Engineer: The target is the regulatory protein RecX from Vibrio cholerae: MSFDLATCRQSALQLLSRRDHSEYELHQKLALKGHPTEVIDEVVKYVLELGYLSDARYAASQARQIVHKGYGEQRLRQQLKEKRVAEEVIEQALAEQTIDWFELAKEVAHKKFKSGISHERSQYAKQVRYLQYRGFNFEQIRYALQASESDE

The starting binder is this nanobody: EVQLVESGGRLVRTGGSLRLSCAASGSLFSFDSVGWFRQAPGKEREVVALISIRTGRTWHADFVKGRFTISRDNAKNTVYLQMNSLKPEDTAVYYCAALDSSDEEIYWGQGTQVTVSS

Predicted starting complex, target first:
């Protein structure tokens, strides 16, 4: 286990080369690799100054991933909070992304329920629960499920 | 899916001992390292002890040195934290965490509460 700055810096750069991280997440990974906190704090400061570490860029990256996987806004917000991205950074990232969560919910519903949206009570409830699991809010789910009853 | 399940947290008296367990759902050999972290109310989560799975080398934070010992049982895919000479300031939720060697992602357990009464 090495405690020197250069070794910790190399670890950080390797982690960041794989994907963006939040500051909190990078700190935790470096701790798990055995680096002491004071060394980690200096390395985090270093990669922040170089622009390799940014909570804003992390949030934007996660937003793109969430959309690609077909998850909703609530899931994204929860994941960003778990990675300790500040609320104001989350809100700025969402404002800068031009994500239509309503249309995304509709696309996800149509892909999942290819035979058509069912308005039969028990099937409708299952459809709602699926979209809730995906992280869409009530308004987005209602929009997603109201549009297609005739497509069956 | 990787799952870590902590157990063993409970109320103990100052000066007492306790052993925490972290059972992995799969082989420990899929991890670079496993560690114990703790978070007291209103404080940041902090590393307590680490074990390198490949080498077996351990590390312990200064505030637990000589009192806590991390160890493992590869056959049971379990990592332990032996906690001796417990103090009230050791009161916290203790978390197991593992760094997966292939994807370099952290997997966390749900935590187990340790309370040390004076």
């Amino acid at each position: 286990m090495s405690f020197d700055l250069a070794t910790c810096r190399q670890s950080a750069l390797q982690l960041l080369s794989r994907r963006d991280h939040s500051e909190y997440e990078l700190h935790q990974k470096l701790a798990l690799k055995g680096h002491p906190t004071e060394v980690i704090d200096e390395v985090v400061k270093y990669v922040l100054e170089l622009g390799y570490l940014s909570d804003a860029r992390y949030a934007a990256s996660q937003a793109r991933q969430i959309v690609h996987k077909g998850y909703g806004e609530q899931r994204l917000r929860q994941q960003l909070k778990e990675k300790r991205v500040a609320e104001e950074v989350i809100e700025q990232a969402l404002a800068e992304q031009t994500i239509d969560w309503f249309e995304l919910a509709k696309e996800v519903a149509h892909k999942k329920f290819k035979s058509g949206i069912s308005h039969e009570r028990s099937q409708y409830a299952k459809q709602v629960r699926y979209l809730q699991y995906r992280g869409f809010n009530f308004e987005q789910i209602r929009y997603a499920l109201q549009a297609s009853e005739s497509d069956e | 899916e990787v799952q870590l399940v902590e157990s063993g947290g409970r109320l103990v008296r100052t000066g007492g001992s306790l052993r925490l367990s972290c059972a992995a759902s799969g082989s420990l050999f899929s991890f670079d390292s496993v560690g114990w972290f703790r978070q007291a109310p209103g404080k940041e989560r902090e590393v307590v002890a680490l074990i390198s799975i490949r080498t077996g080398r351990t590390w312990h934070a200064d505030f637990v040195k000589g009192r806590f010992t991390i160890s493992r049982d590869n056959a049971k895919n379990t990592v332990y934290l032996q906690m001796n000479s417990l103090k009230p300031e050791d009161t916290a939720v203790y978390y197991c965490a593992a760094l997966d060697s292939s994807d370099e992602e952290i997997y966390w357990g749900q935590g187990t509460q340790v309370t040390v009464s004076s």

How does it sit?

Analyst: All structures and binding effects here are predictions from modelled interfaces, not measurements. Numbering runs sequentially along each chain, without an antibody scheme.

The nanobody covers a mostly helical patch. Its Phe37, Leu50, Ala97, Leu99 and Ile106 gather around RecX Leu32, while acidic residues in CDR3 pair with RecX Arg19, Lys29 and Lys33.

Engineer: The first trial combines T55G and E104G. Thr55 in CDR2 has no lasting contact. Glu104 in CDR3 lies against RecX Leu15 and Arg18, salt-bridges Lys33 and makes a backbone hydrogen bond to Lys29. Does the pair gain affinity?

Analyst: No, predicted affinity falls, so the start remains the current lead. Gly104 keeps only the backbone bond. Losing the side chain probably outweighs new hydrogen bonds from binder Arg57 to RecX Ser2 and binder Ser101 to RecX Arg18, though neither change is tested alone.

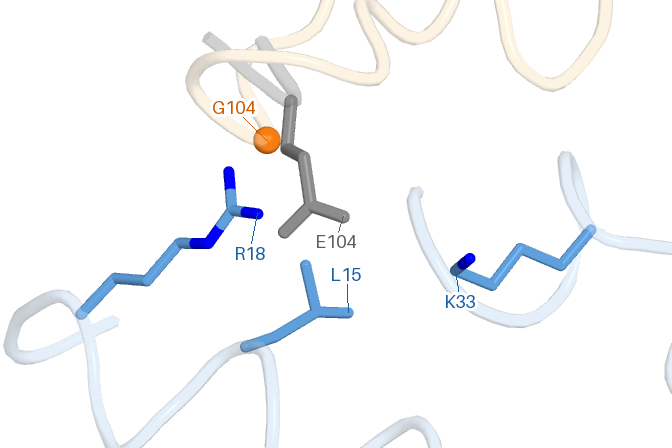
E104G beside RecX Leu15, Arg18 and Lys33, with the old side chain gray, the new residue orange and target residues blue. In every panel, a dashed line is a polar contact in that particular model; the text follows the consensus of the predictions, so the two can differ.

Engineer: Asp32 in CDR1 only grazes RecX Lys33. Tell me what D32E does to affinity.

Analyst: It raises predicted affinity, and this variant becomes the current lead. Glu32 forms a salt bridge with Lys33, probably because the extra methylene brings the same charge within reach.

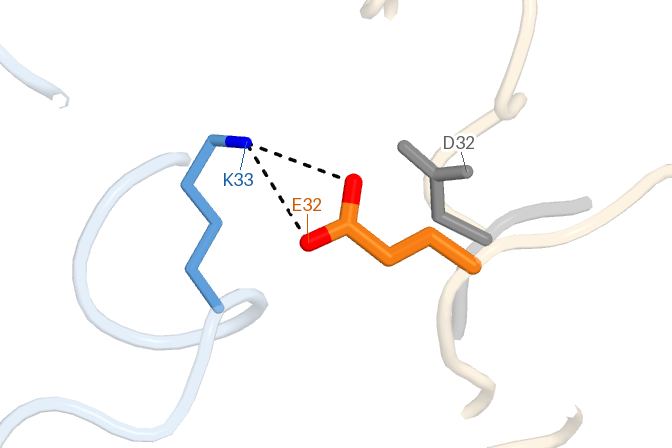
D32E beside RecX Lys33.

Engineer: Glu105 in CDR3 salt-bridges RecX Arg19 and Lys29, near the like-charged Glu25. Which binds more tightly, the E105D variant or the current lead?

Analyst: The current lead is predicted to. Asp105 keeps the same charged neighbours, and the framework gains contacts with RecX Tyr24, Gln28 and Ala31. However, binder Ser102 loses its bond to RecX Arg18, and Glu104 leaves RecX Leu15. The shorter side chain may pull the loop out of position to keep its salt bridges.

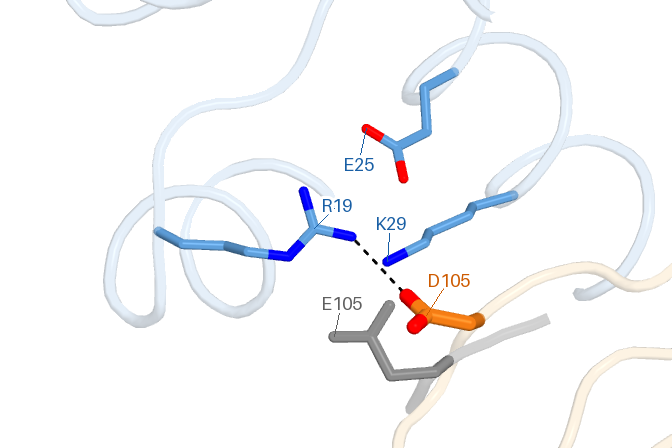
E105D with RecX Arg19, Glu25 and Lys29.

Engineer: Asp103 in CDR3 just brushes RecX Arg18. What happens to binding with D103T?

Analyst: It is expected to stay about level, so Asp103 remains. Thr103 makes a backbone hydrogen bond to Arg18, and binder Trp108 meets RecX Gln28, but these additions bring no clear benefit.

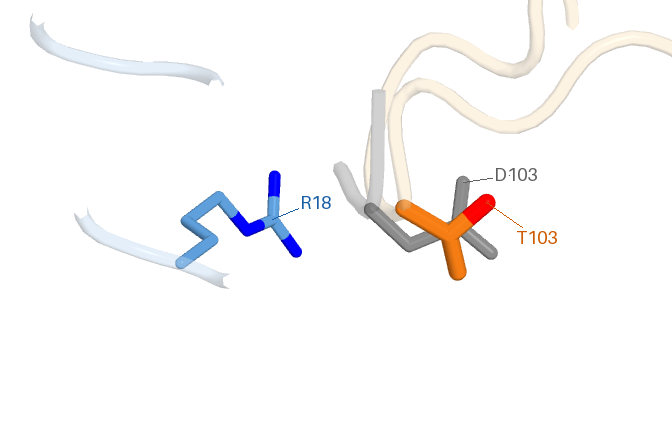
D103T next to RecX Arg18.

Engineer: Ser52 in CDR2 hardly reaches RecX Met1, and Ser102 in CDR3 bonds to Arg18 through its backbone. Are S52F and S102I together worth it?

Analyst: Probably, yes. A gain in binding is predicted, and both join the current lead. Phe52 rests against RecX Lys33 and Gly34, while Ile102 keeps the backbone bond. An aromatic ring covering lysine's hydrocarbon stem is a plausible reason, but the gain belongs to the pair.

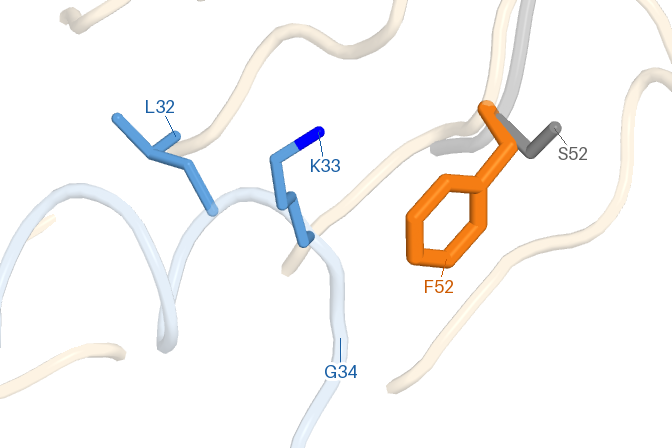
S52F with RecX Leu32, Lys33 and Gly34.

Engineer: Ile102 has that backbone bond, and Glu105 its salt bridges. How would you characterise the impact of I102D plus E105D on the bound state?

Analyst: The modelled complex is destabilised, and neither is kept. Asp102 only skims RecX Arg18, while Asp105 still pairs with RecX Arg19 and Lys29. E105D is already unfavourable alone, so the share due to I102D is unclear.

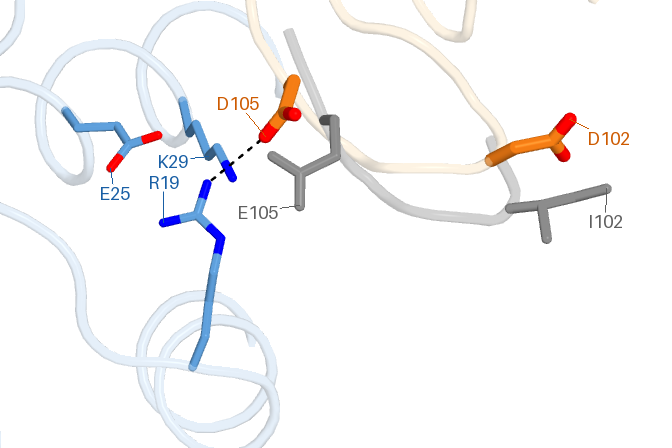
E105D and I102D with RecX Arg19, Glu25 and Lys29.

Engineer: Ala97, at the base of CDR3, touches RecX Leu32. Is A97M a gain-of-affinity change?

Analyst: No, it reduces predicted affinity, so alanine stays. Met97 reaches RecX Gln28 as well as Leu32, and binder Arg45 and Trp108 pick up RecX Tyr24 and Glu82, respectively. The added contacts don't explain the loss, though the bulk may disturb a snug fit.

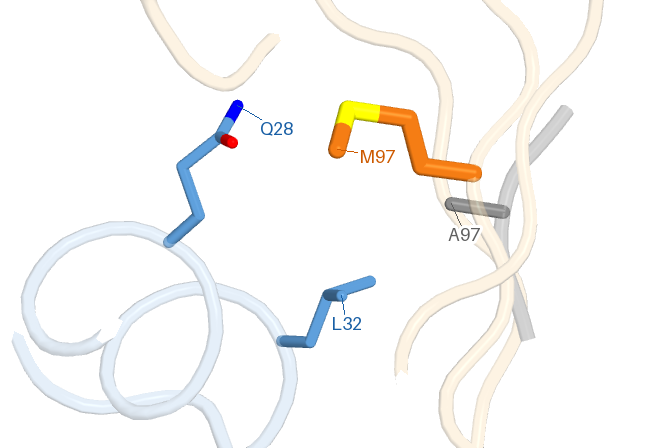
A97M beside RecX Gln28 and Leu32.

Engineer: Arg54 in CDR2 has no consistent partner, and Asp103 lightly touches RecX Arg18. Tell me what R54K with D103T does to affinity.

Analyst: Predicted affinity is essentially unchanged, and the current lead stands. Lys54 finds no partner either, and Thr103 again makes its backbone bond to Arg18 without evident reward.

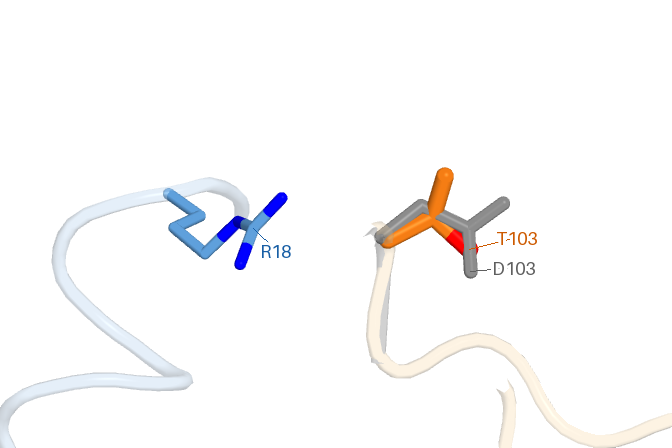
D103T alongside RecX Arg18.

Engineer: Ile102 holds RecX Arg18 through a backbone bond. Which binds more tightly, the I102E variant or the current lead?

Analyst: Neither; the predictions look equivalent, so isoleucine stays. Glu102 makes the same bond and adds no salt bridge. Serine, isoleucine and glutamate all support this bond, suggesting a fairly tolerant position, although it is lost in the aspartate double variant.

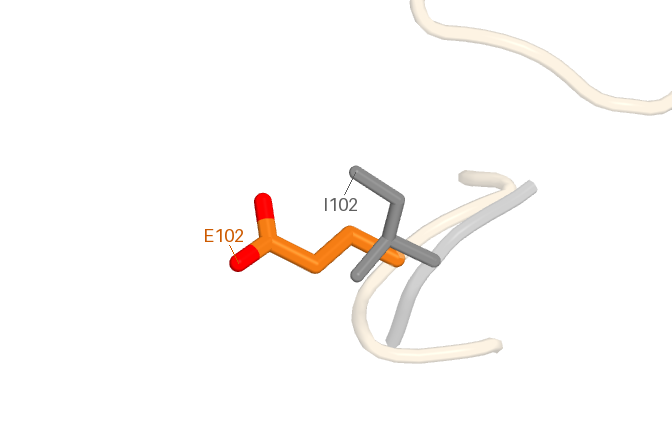
I102E, with no RecX residue near enough to draw.

Engineer: In the current lead, Glu104 touches RecX Leu15, salt-bridges Arg18 and Lys33, and has its backbone bond to Lys29. What happens to binding with E104Q?

Analyst: It is predicted to rise slightly, and the change joins the current lead. Gln104 lies against Leu15 and Arg18, hydrogen-bonds to Lys33 and keeps the backbone bond. Taken with the glycine trial, this suggests that length and hydrogen bonding matter more here than charge.

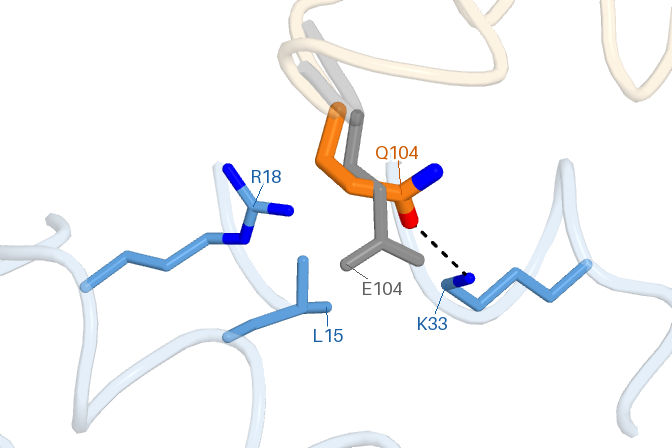
E104Q among RecX Leu15, Arg18 and Lys33.

Engineer: In CDR2, Arg54 lacks a stable contact and Arg57 only grazes RecX Met1. Are R54S and R57K worth it?

Analyst: Not for binding; no real difference is expected, and neither is carried forward. Ser54 and Lys57 have no persistent contact with RecX, so these positions probably lie outside the working interface.

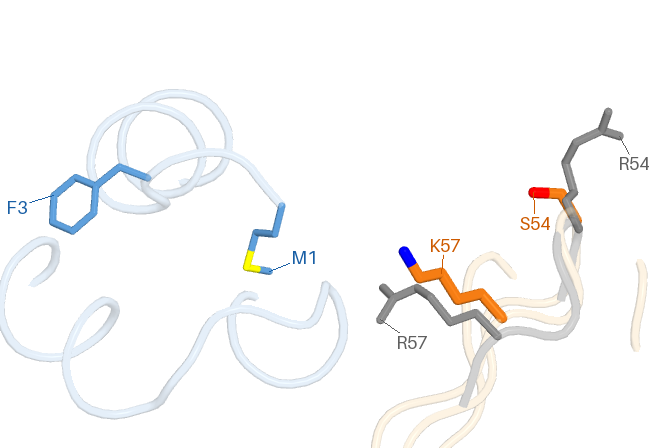
R57K and R54S with RecX Met1 and Phe3.

Engineer: Ser33 in CDR1 hydrogen-bonds to the backbone of RecX Leu32, and Ile102 has its bond to Arg18. How do S33A and I102E together affect the bound state?

Analyst: It is slightly destabilised in the prediction, so the current lead holds. Ala33 has no hydroxyl and scarcely meets Leu32, while Glu102 keeps its bond. Since I102E alone is about neutral in an earlier trial, the missing serine bond is the likelier cause.

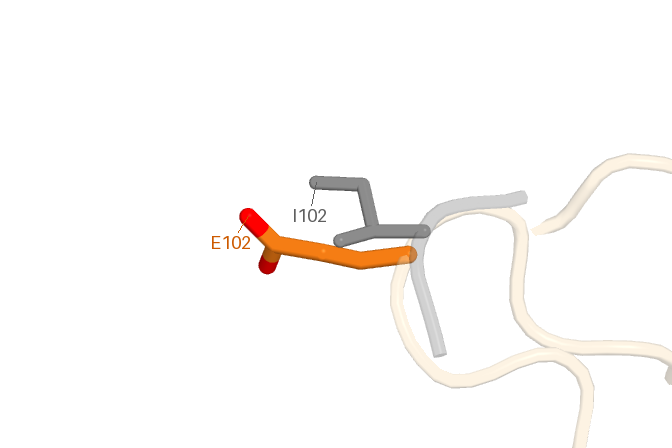
The I102E change, with no target residue close enough to show.

Engineer: Back to Ala97, resting against RecX Leu32. Does A97W gain affinity?

Analyst: No, predicted affinity drops sharply, and alanine stays. The variant has no reliable modelled placement, so its contacts can't be described. Together with methionine's result, this suggests too little room for a large side chain.

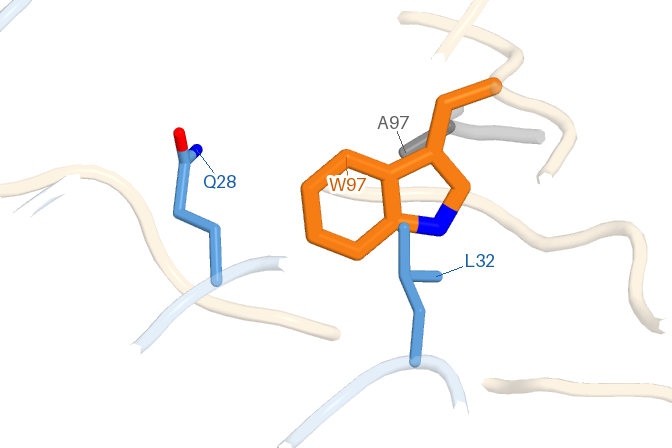
A97W with RecX Gln28 and Leu32.

Engineer: Ile106 in CDR3 lies across RecX Gln28, Lys29 and Leu32. Tell me what I106L does to affinity.

Analyst: It leaves predicted affinity about the same, so isoleucine remains. Leu106 covers the same residues. Binder Leu99 gains contact with RecX Lys29, while Phe52 loses RecX Gly34. Either hydrophobic isomer seems to fit.

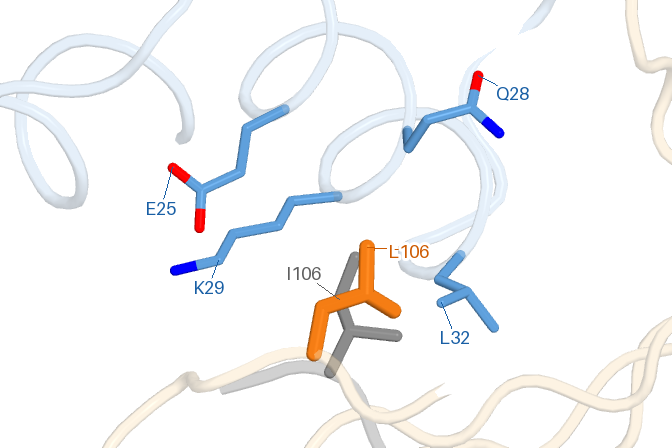
I106L with RecX Glu25, Gln28, Lys29 and Leu32.

Engineer: Which design is best overall?

Analyst: The one carrying D32E, S52F, S102I and E104Q. It is predicted to bind far better than the start, with a confidently modelled interface. Its sequence is: EVQLVESGGRLVRTGGSLRLSCAASGSLFSFESVGWFRQAPGKEREVVALIFIRTGRTWHADFVKGRFTISRDNAKNTVYLQMNSLKPEDTAVYYCAALDSIDQEIYWGQGTQVTVSS

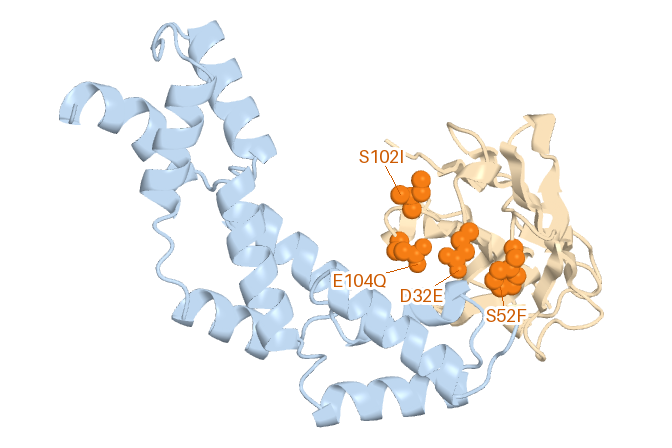
The whole final complex, with RecX pale blue, the nanobody pale orange and side chains that differ from the start as orange spheres.

Engineer: What does this target want from a binder?

Analyst: The predictions favour a close hydrophobic fit around RecX Leu32, built from binder Phe37, Leu50, Leu99, a small Ala97, and isoleucine or leucine at 106, with Ser33 supplying a hydrogen bond. Around RecX Lys33, they favour the reach of glutamate at binder position 32 and, tested only alongside Ile102, phenylalanine at 52.

In CDR3, they favour a long polar residue at 104, with glutamine slightly ahead of glutamate, and glutamate at 105 for RecX Arg19 and Lys29. The changes tried at binder positions 54, 57 and 103 matter little. The predictions argue against bulk at 97 and shortening at 105 and, less certainly, against removing the side chain at 104 or the hydroxyl at 33.